The target is a DUF1810 domain-containing protein from Aliikangiella.

Target sequence: MKSSNKDYNLERFKIAQDKCYHKVKAELSTERKLTHWMWYIFPQVYGLGQSATAQFYSIKSLPEANAYWRDPLLAGRLKECCQLLIDARETNITKIMGSPDDLKLCSSMTLFDHVIDNNSVFKLVLEKYYNASADPLTLEKIASWNAASE

Starting nanobody, numbered sequentially along the chain: QVQLQESGGGLVQPGGSLRLSCAASGFTLSKYLMGWFRQAPGKEREFVAASYGFGGITNYADSVKGRFTISTDNAKNTVYLQMNSLNSGDTAVYYCAAKKREGHQDISDFPGEYWGQGTQVTVSS

Backbone model:
Amino acid sequence: MKSSNKDYNLERFKIAQDKCYHKVKAELSTERKLTHWMWYIFPQVYGLGQSATAQFYSIKSLPEANAYWRDPLLAGRLKECCQLLIDARETNITKIMGSPDDLKLCSSMTLFDHVIDNNSVFKLVLEKYYNASADPLTLEKIASWNAASE
Amino acid sequence: QVQLQESGGGLVQPGGSLRLSCAASGFTLSKYLMGWFRQAPGKEREFVAASYGFGGITNYADSVKGRFTISTDNAKNTVYLQMNSLNSGDTAVYYCAAKKREGHQDISDFPGEYWGQGTQVTVSS
């Protein structure tokens, strides 16, 4: 309930997720993404997607990513989705997510792994599907957030 | 300056194998889409395989799935194409291609921006 000293409009994620979350869980559980929910289930840094939808759901700062993770509903859903991917029998993420959603997932896990201390569920997803590699463009965008403030 | 140099082509018998290499300079592989295309005489250039340059994410043309493997070695800044179970339909000039990754580009929609000179692969009985 209580927000920080800045409003990031986290409600935009909850509104979108509330419409389809049962479908998201079903698709991840059957290891095949069939519908369009990538942007608001696995948020990514601003600047990697060009569509209005990608920009609307993008994360624009480290404080915003922290606020997302501190929200009990959003964090709980993100953990659950990550755990479904960790538990999947399929090891080829492209067969689960398709392209370019396989890349979008890597970007999202890279962002949230950066925000969370060691032993994060996000690092486990990167290890399983991406050879423990982080998305270089996501790291570059995060670094530019700090450089721009200086 | 971006440069791509293919090697490893040659003459091979049906059922044989070849490994193509593409040495890249002037950029970091992990920030590029990397791919292989081929062109047989009288045919249009066609997609063979692509990789994001990191994370092991790849895509293949249906005609080569299960027979060809694209891989990268970021320490050597080199992309490989391992070609197994070759047949006469694989005879072509093979080109390495690269495009700088600007975001969430679909790996299957890889237009290529930079191109190598090509290396000839000939499968003969």

However plausible they seem, all structures and binding effects described here are computed, not measured.

The first variant makes the binder swaps K31→R in CDR1 and G55→S in CDR2, and computed binding is essentially unchanged. Arginine keeps the lysine's salt bridge to target E140, while serine, like glycine, only grazes target Y129 to N131. Binder F54 gains a backbone hydrogen bond to target S133, to no evident benefit. The starting design remains the current lead.

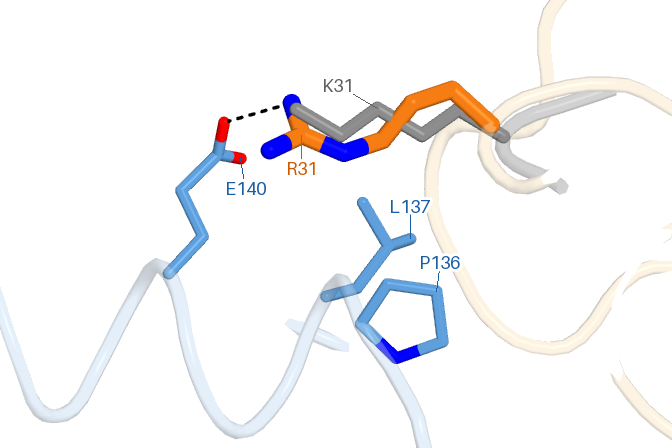
K31→R, with the old side chain in gray, the new one in orange, and target P136, L137 and E140 in blue. The close-ups each come from a single predicted structure, whose polar contacts are dashed; the description keeps to bonds found in a majority of the models.

Pairing G55→N with H104→L in CDR3 gives a variant that scores below the current lead. N55 gains contact with target Y130 and a backbone hydrogen bond to N131. Leucine still meets target L48, L103 and K104, but loses histidine's hydrogen bonds to Q44, S107 and the L48 backbone. Those losses may outweigh the gains, though neither swap is isolated.

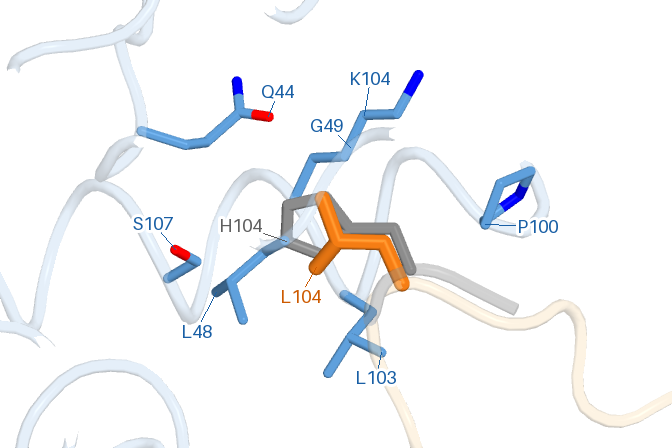
H104→L among target Q44, L48, L103, K104 and S107.

With G103→Q alone, computed binding goes down sharply. The glycine only skims target L48, L103 and L137. Glutamine reaches target Q50, but neighboring binder H104 stops packing against target Q44, suggesting that a side chain here disturbs the seating of CDR3.

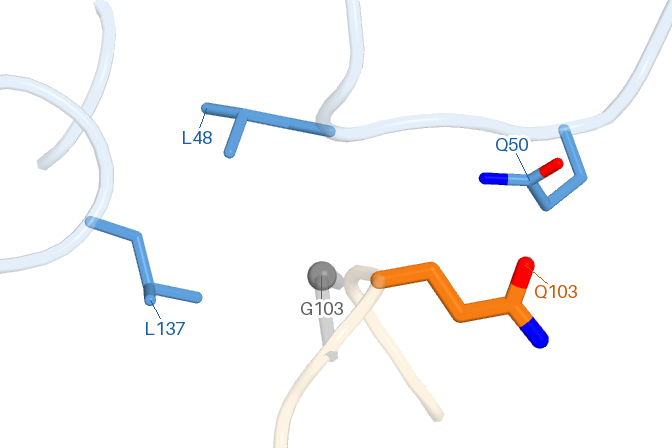
G103→Q near target L48, Q50 and L137.

The double swap S30→R and G55→R underperforms badly in silico. Two small residues with only glancing contacts become long cations, R30 resting on target P136 and R55 on target N131. These added contacts do not explain the drop.

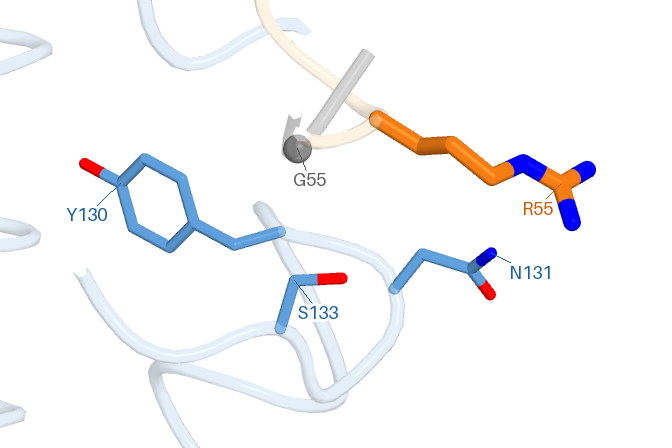
G55→R beside target Y130, N131 and S133.

A variant combining Y52→R, F54→T, G55→T and I107→F scores far below the current lead. R52 gains a salt bridge to target D102 and a hydrogen bond to S99. However, T54 gives up the ring's packing against target L103 and A134 to P136, F107 loses a backbone hydrogen bond to target S99, and T55 makes only faint contact. Binder R101 and D106 also lose packing. The new polar bonds apparently cannot compensate.

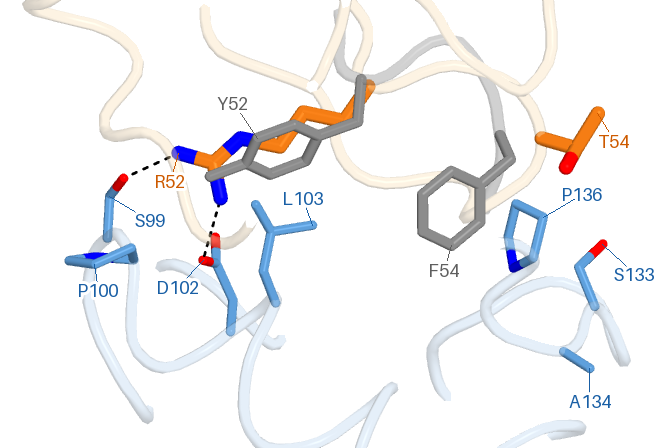
F54→T and Y52→R with target S99, D102, L103, S133 and P136.

When R101→K, E102→F, H104→F and I107→L are made together, computed binding falls steeply. These CDR3 swaps replace the residues that supply a salt bridge to target D135 and hydrogen bonds to Q44 and S107. No reliable binding arrangement emerges, so the loss cannot be traced to any one swap.

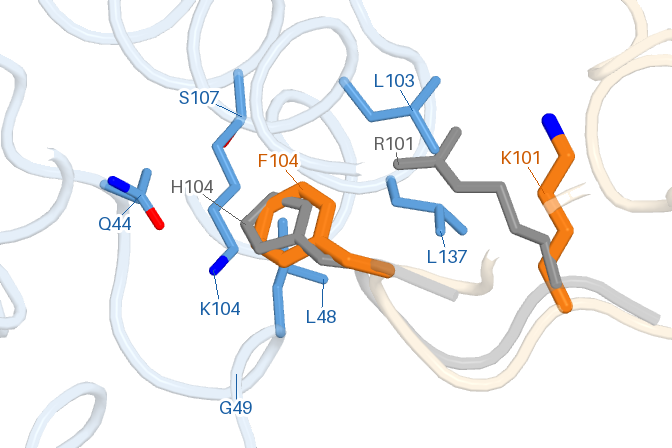
H104→F and R101→K with target Q44, L48, L103, S107 and L137.

G56→T with H104→W scores well below the current lead. Threonine picks up target Y130. Tryptophan spreads over the histidine's site and onto target P100, but makes none of its hydrogen bonds, and binder F54 loses contact with target D135. The double ring may be too bulky, or CDR2 may need the flexibility of its glycine.

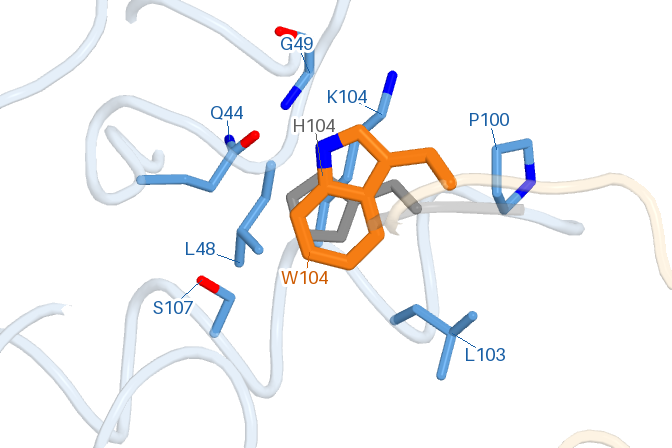
H104→W among target Q44, L48, P100, L103, K104 and S107.

The single swap F54→N sends computed binding far down. Phenylalanine lies across target L103, on a helix, and the stretch from A134 to P136. The smaller, polar asparagine merely brushes A134, and binder R101 also loses its contact with L103. The ring therefore appears to be a hydrophobic anchor that supports nearby contacts too.

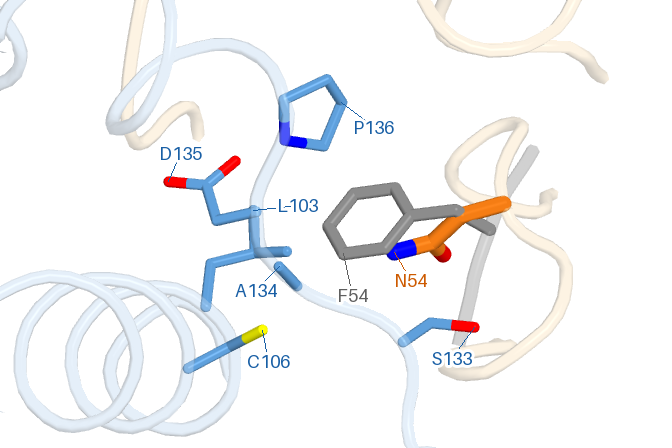
F54→N facing target L103, A134, D135 and P136.

G103→Y underperforms the current lead in silico. Unlike glycine, tyrosine settles against target L48 and Q50, but packing is lost between binder R101 and target L103, and between binder D106 and target S99. As with glutamine, a local gain seems to cost contacts elsewhere in the loop. The larger tyrosine does less harm, so size alone is not the explanation.

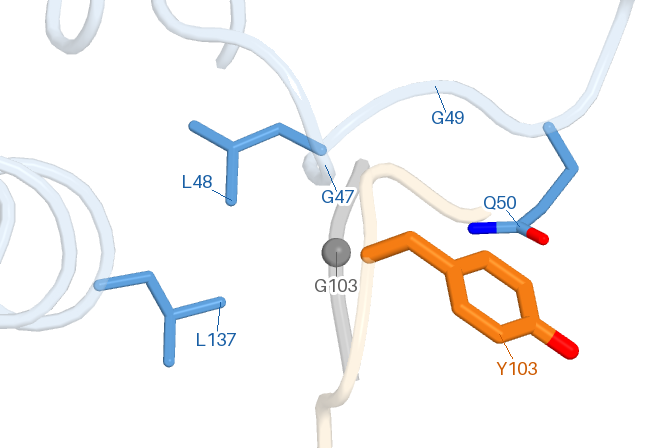
G103→Y beside target G47 to Q50 and L137.

Computed binding goes down markedly with F54→Y and G103→S. Tyrosine keeps target D135 and P136 but loses L103 and A134, and binder R101 also slips from L103. Serine adds no firm contact. The added hydroxyl may suit this largely nonpolar patch poorly, although losing G103 could also account for the result.

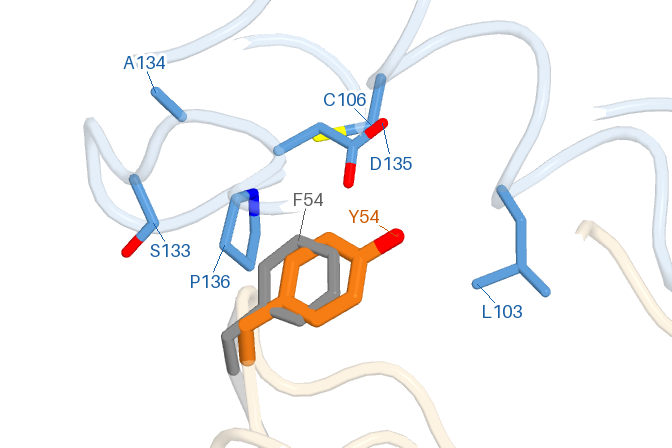
F54→Y facing target L103, A134, D135 and P136.

On its own, R101→H scores below the current lead. Histidine still touches target L137, but loses the salt bridge to D135 and the contact with L103, from which binder F54 also disengages. Arginine probably fits because its long stem can lie against the leucines while its charged tip meets the aspartate.

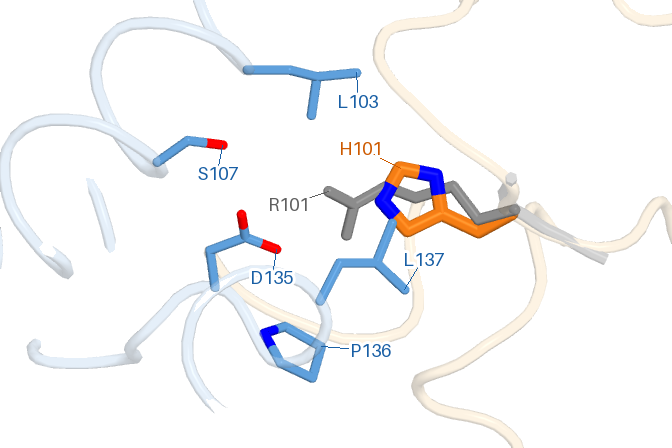
R101→H near target L103, D135 and L137.

With H104→F alone, computed binding goes up. Phenylalanine forgoes histidine's hydrogen bonds, but keeps the packing against target Q44, L48, L103 and K104 and extends it to G49 and S107. Binder K31 also gains contact with target P136. A six-membered ring seems to fill this site well enough to repay the lost bonds, a benefit hidden in the earlier four-swap CDR3 variant. This design becomes the current lead.

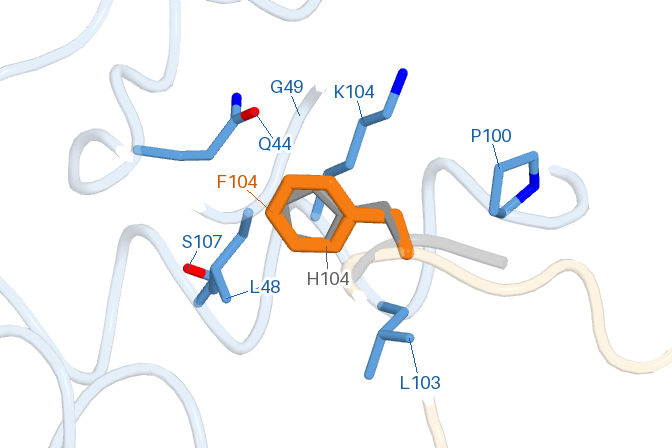
H104→F among target Q44, L48, G49, L103, K104 and S107.

Adding F54→N and I57→R yields a variant that scores far below the new lead. In that lead, F54 covers target L103, C106 and A134 to P136, and I57 leans on target Y130. The variant cannot be placed on the target with confidence. Its decline is consistent with that of F54→N alone, leaving the effect of I57→R unknown.

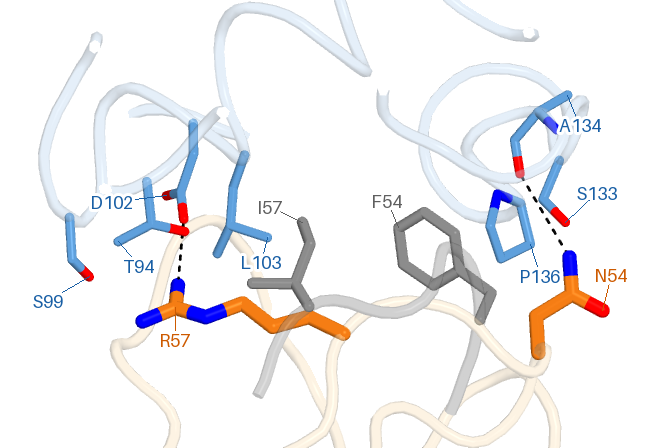
F54→N and I57→R with target D102, L103, A134 and P136.

The combination K31→V, G55→D, F104→S and D106→S underperforms by a wide margin in silico. It removes the ring at 104, the lysine that pairs with target E140, and the aspartate that bonds to target S99. Losing the ring is a plausible cause, but there is no dependable model of this complex to confirm it.

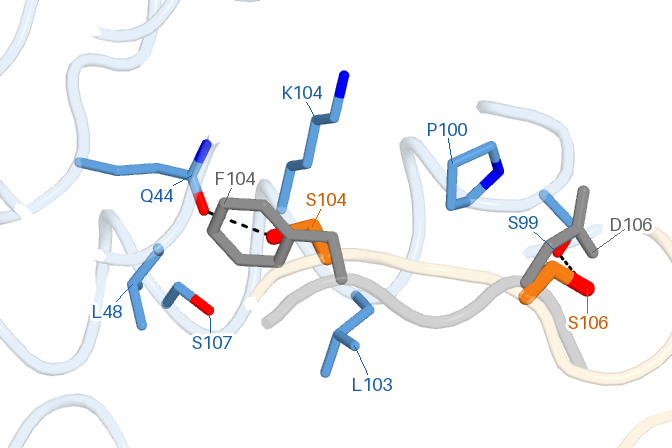
F104→S and D106→S with target Q44, L48, S99, P100 and L103.

K31→T together with D106→R outperforms the current lead in silico. Threonine stays against target P136 and L137 without the salt bridge to E140. Arginine stays against target S99 and P100 without the aspartate's hydrogen bond. Both polar links thus look dispensable, though the contacts do not explain the gain or show which swap supplies it. Both swaps join F104 in the current lead.

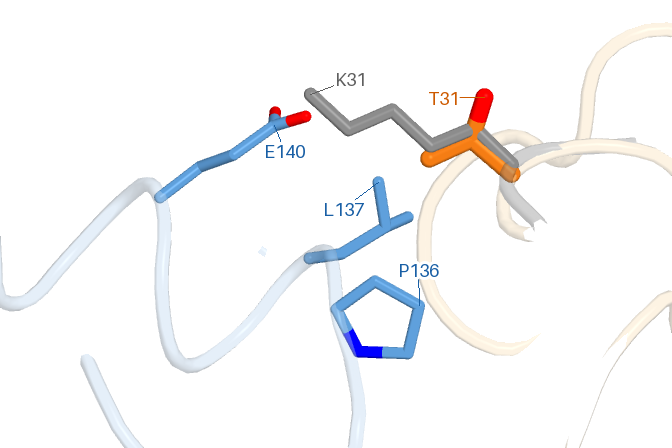
K31→T beside target P136, L137 and E140.

A variant with L29→I, F104→Y, I107→L and D109→G scores above the current lead. Tyrosine keeps all of phenylalanine's packing, adds target P100, and restores the hydrogen bonds to target Q44 and S107. Binder I57 also gains contact with target L103. The new residues at 29, 107 and 109 make no lasting contact with the target, so tyrosine is the likeliest contributor, but it is not tested alone and the others could affect loop shape. All four swaps are kept.

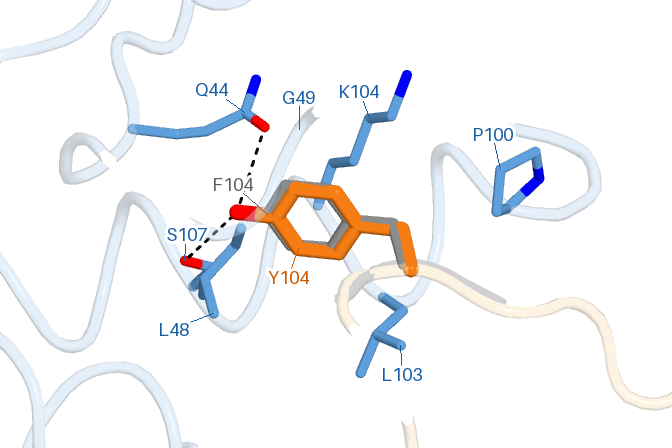
F104→Y among target Q44, L48, G49, P100, L103, K104 and S107.

This last variant is the best overall. It carries L29→I, K31→T, H104→Y, D106→R, I107→L and D109→G, has a confidently predicted interface, and scores far above the starting design in computed binding.

Final nanobody: QVQLQESGGGLVQPGGSLRLSCAASGFTISTYLMGWFRQAPGKEREFVAASYGFGGITNYADSVKGRFTISTDNAKNTVYLQMNSLNSGDTAVYYCAAKKREGYQRLSGFPGEYWGQGTQVTVSS

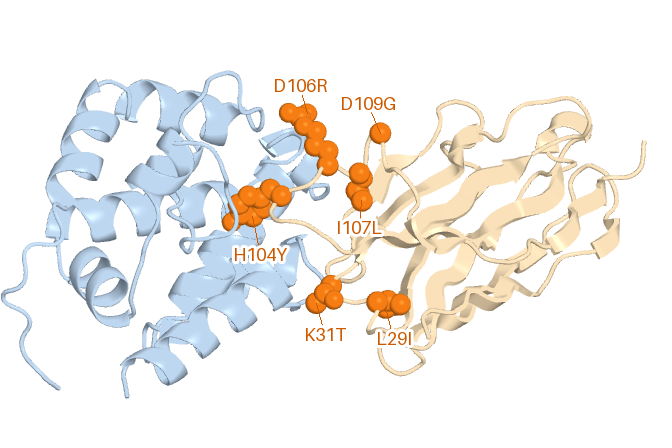
The final complex, with the target in pale blue, the binder in pale orange, and side chains that differ from the start as orange spheres.

The predictions favor a binder that surrounds target L103, here with Y52, F54 and I57 from CDR2 and R101 and Y104 from CDR3. Three positions stand out. Binder position 54 favors phenylalanine, lying between target L103 and P136. Position 101 favors arginine, long enough to pack on target leucines while pairing with D135. Position 104 favors a six-membered aromatic ring, with tyrosine also able to bond to target Q44 and S107. Positions 31 and 106 appear more tolerant, accepting threonine against target P136 and L137, and arginine against target P100, where in the final model it also bonds to the S99 backbone.

The predictions disfavor small polar residues at binder position 54, histidine at 101, and replacing G103. On the weaker evidence of combined swaps, they also disfavor tyrosine at 54, leucine, serine or tryptophan at 104, and residues larger than serine at 55 or 56. Across these variants, a new contact does not raise computed binding when it comes at the expense of the packing around target L103.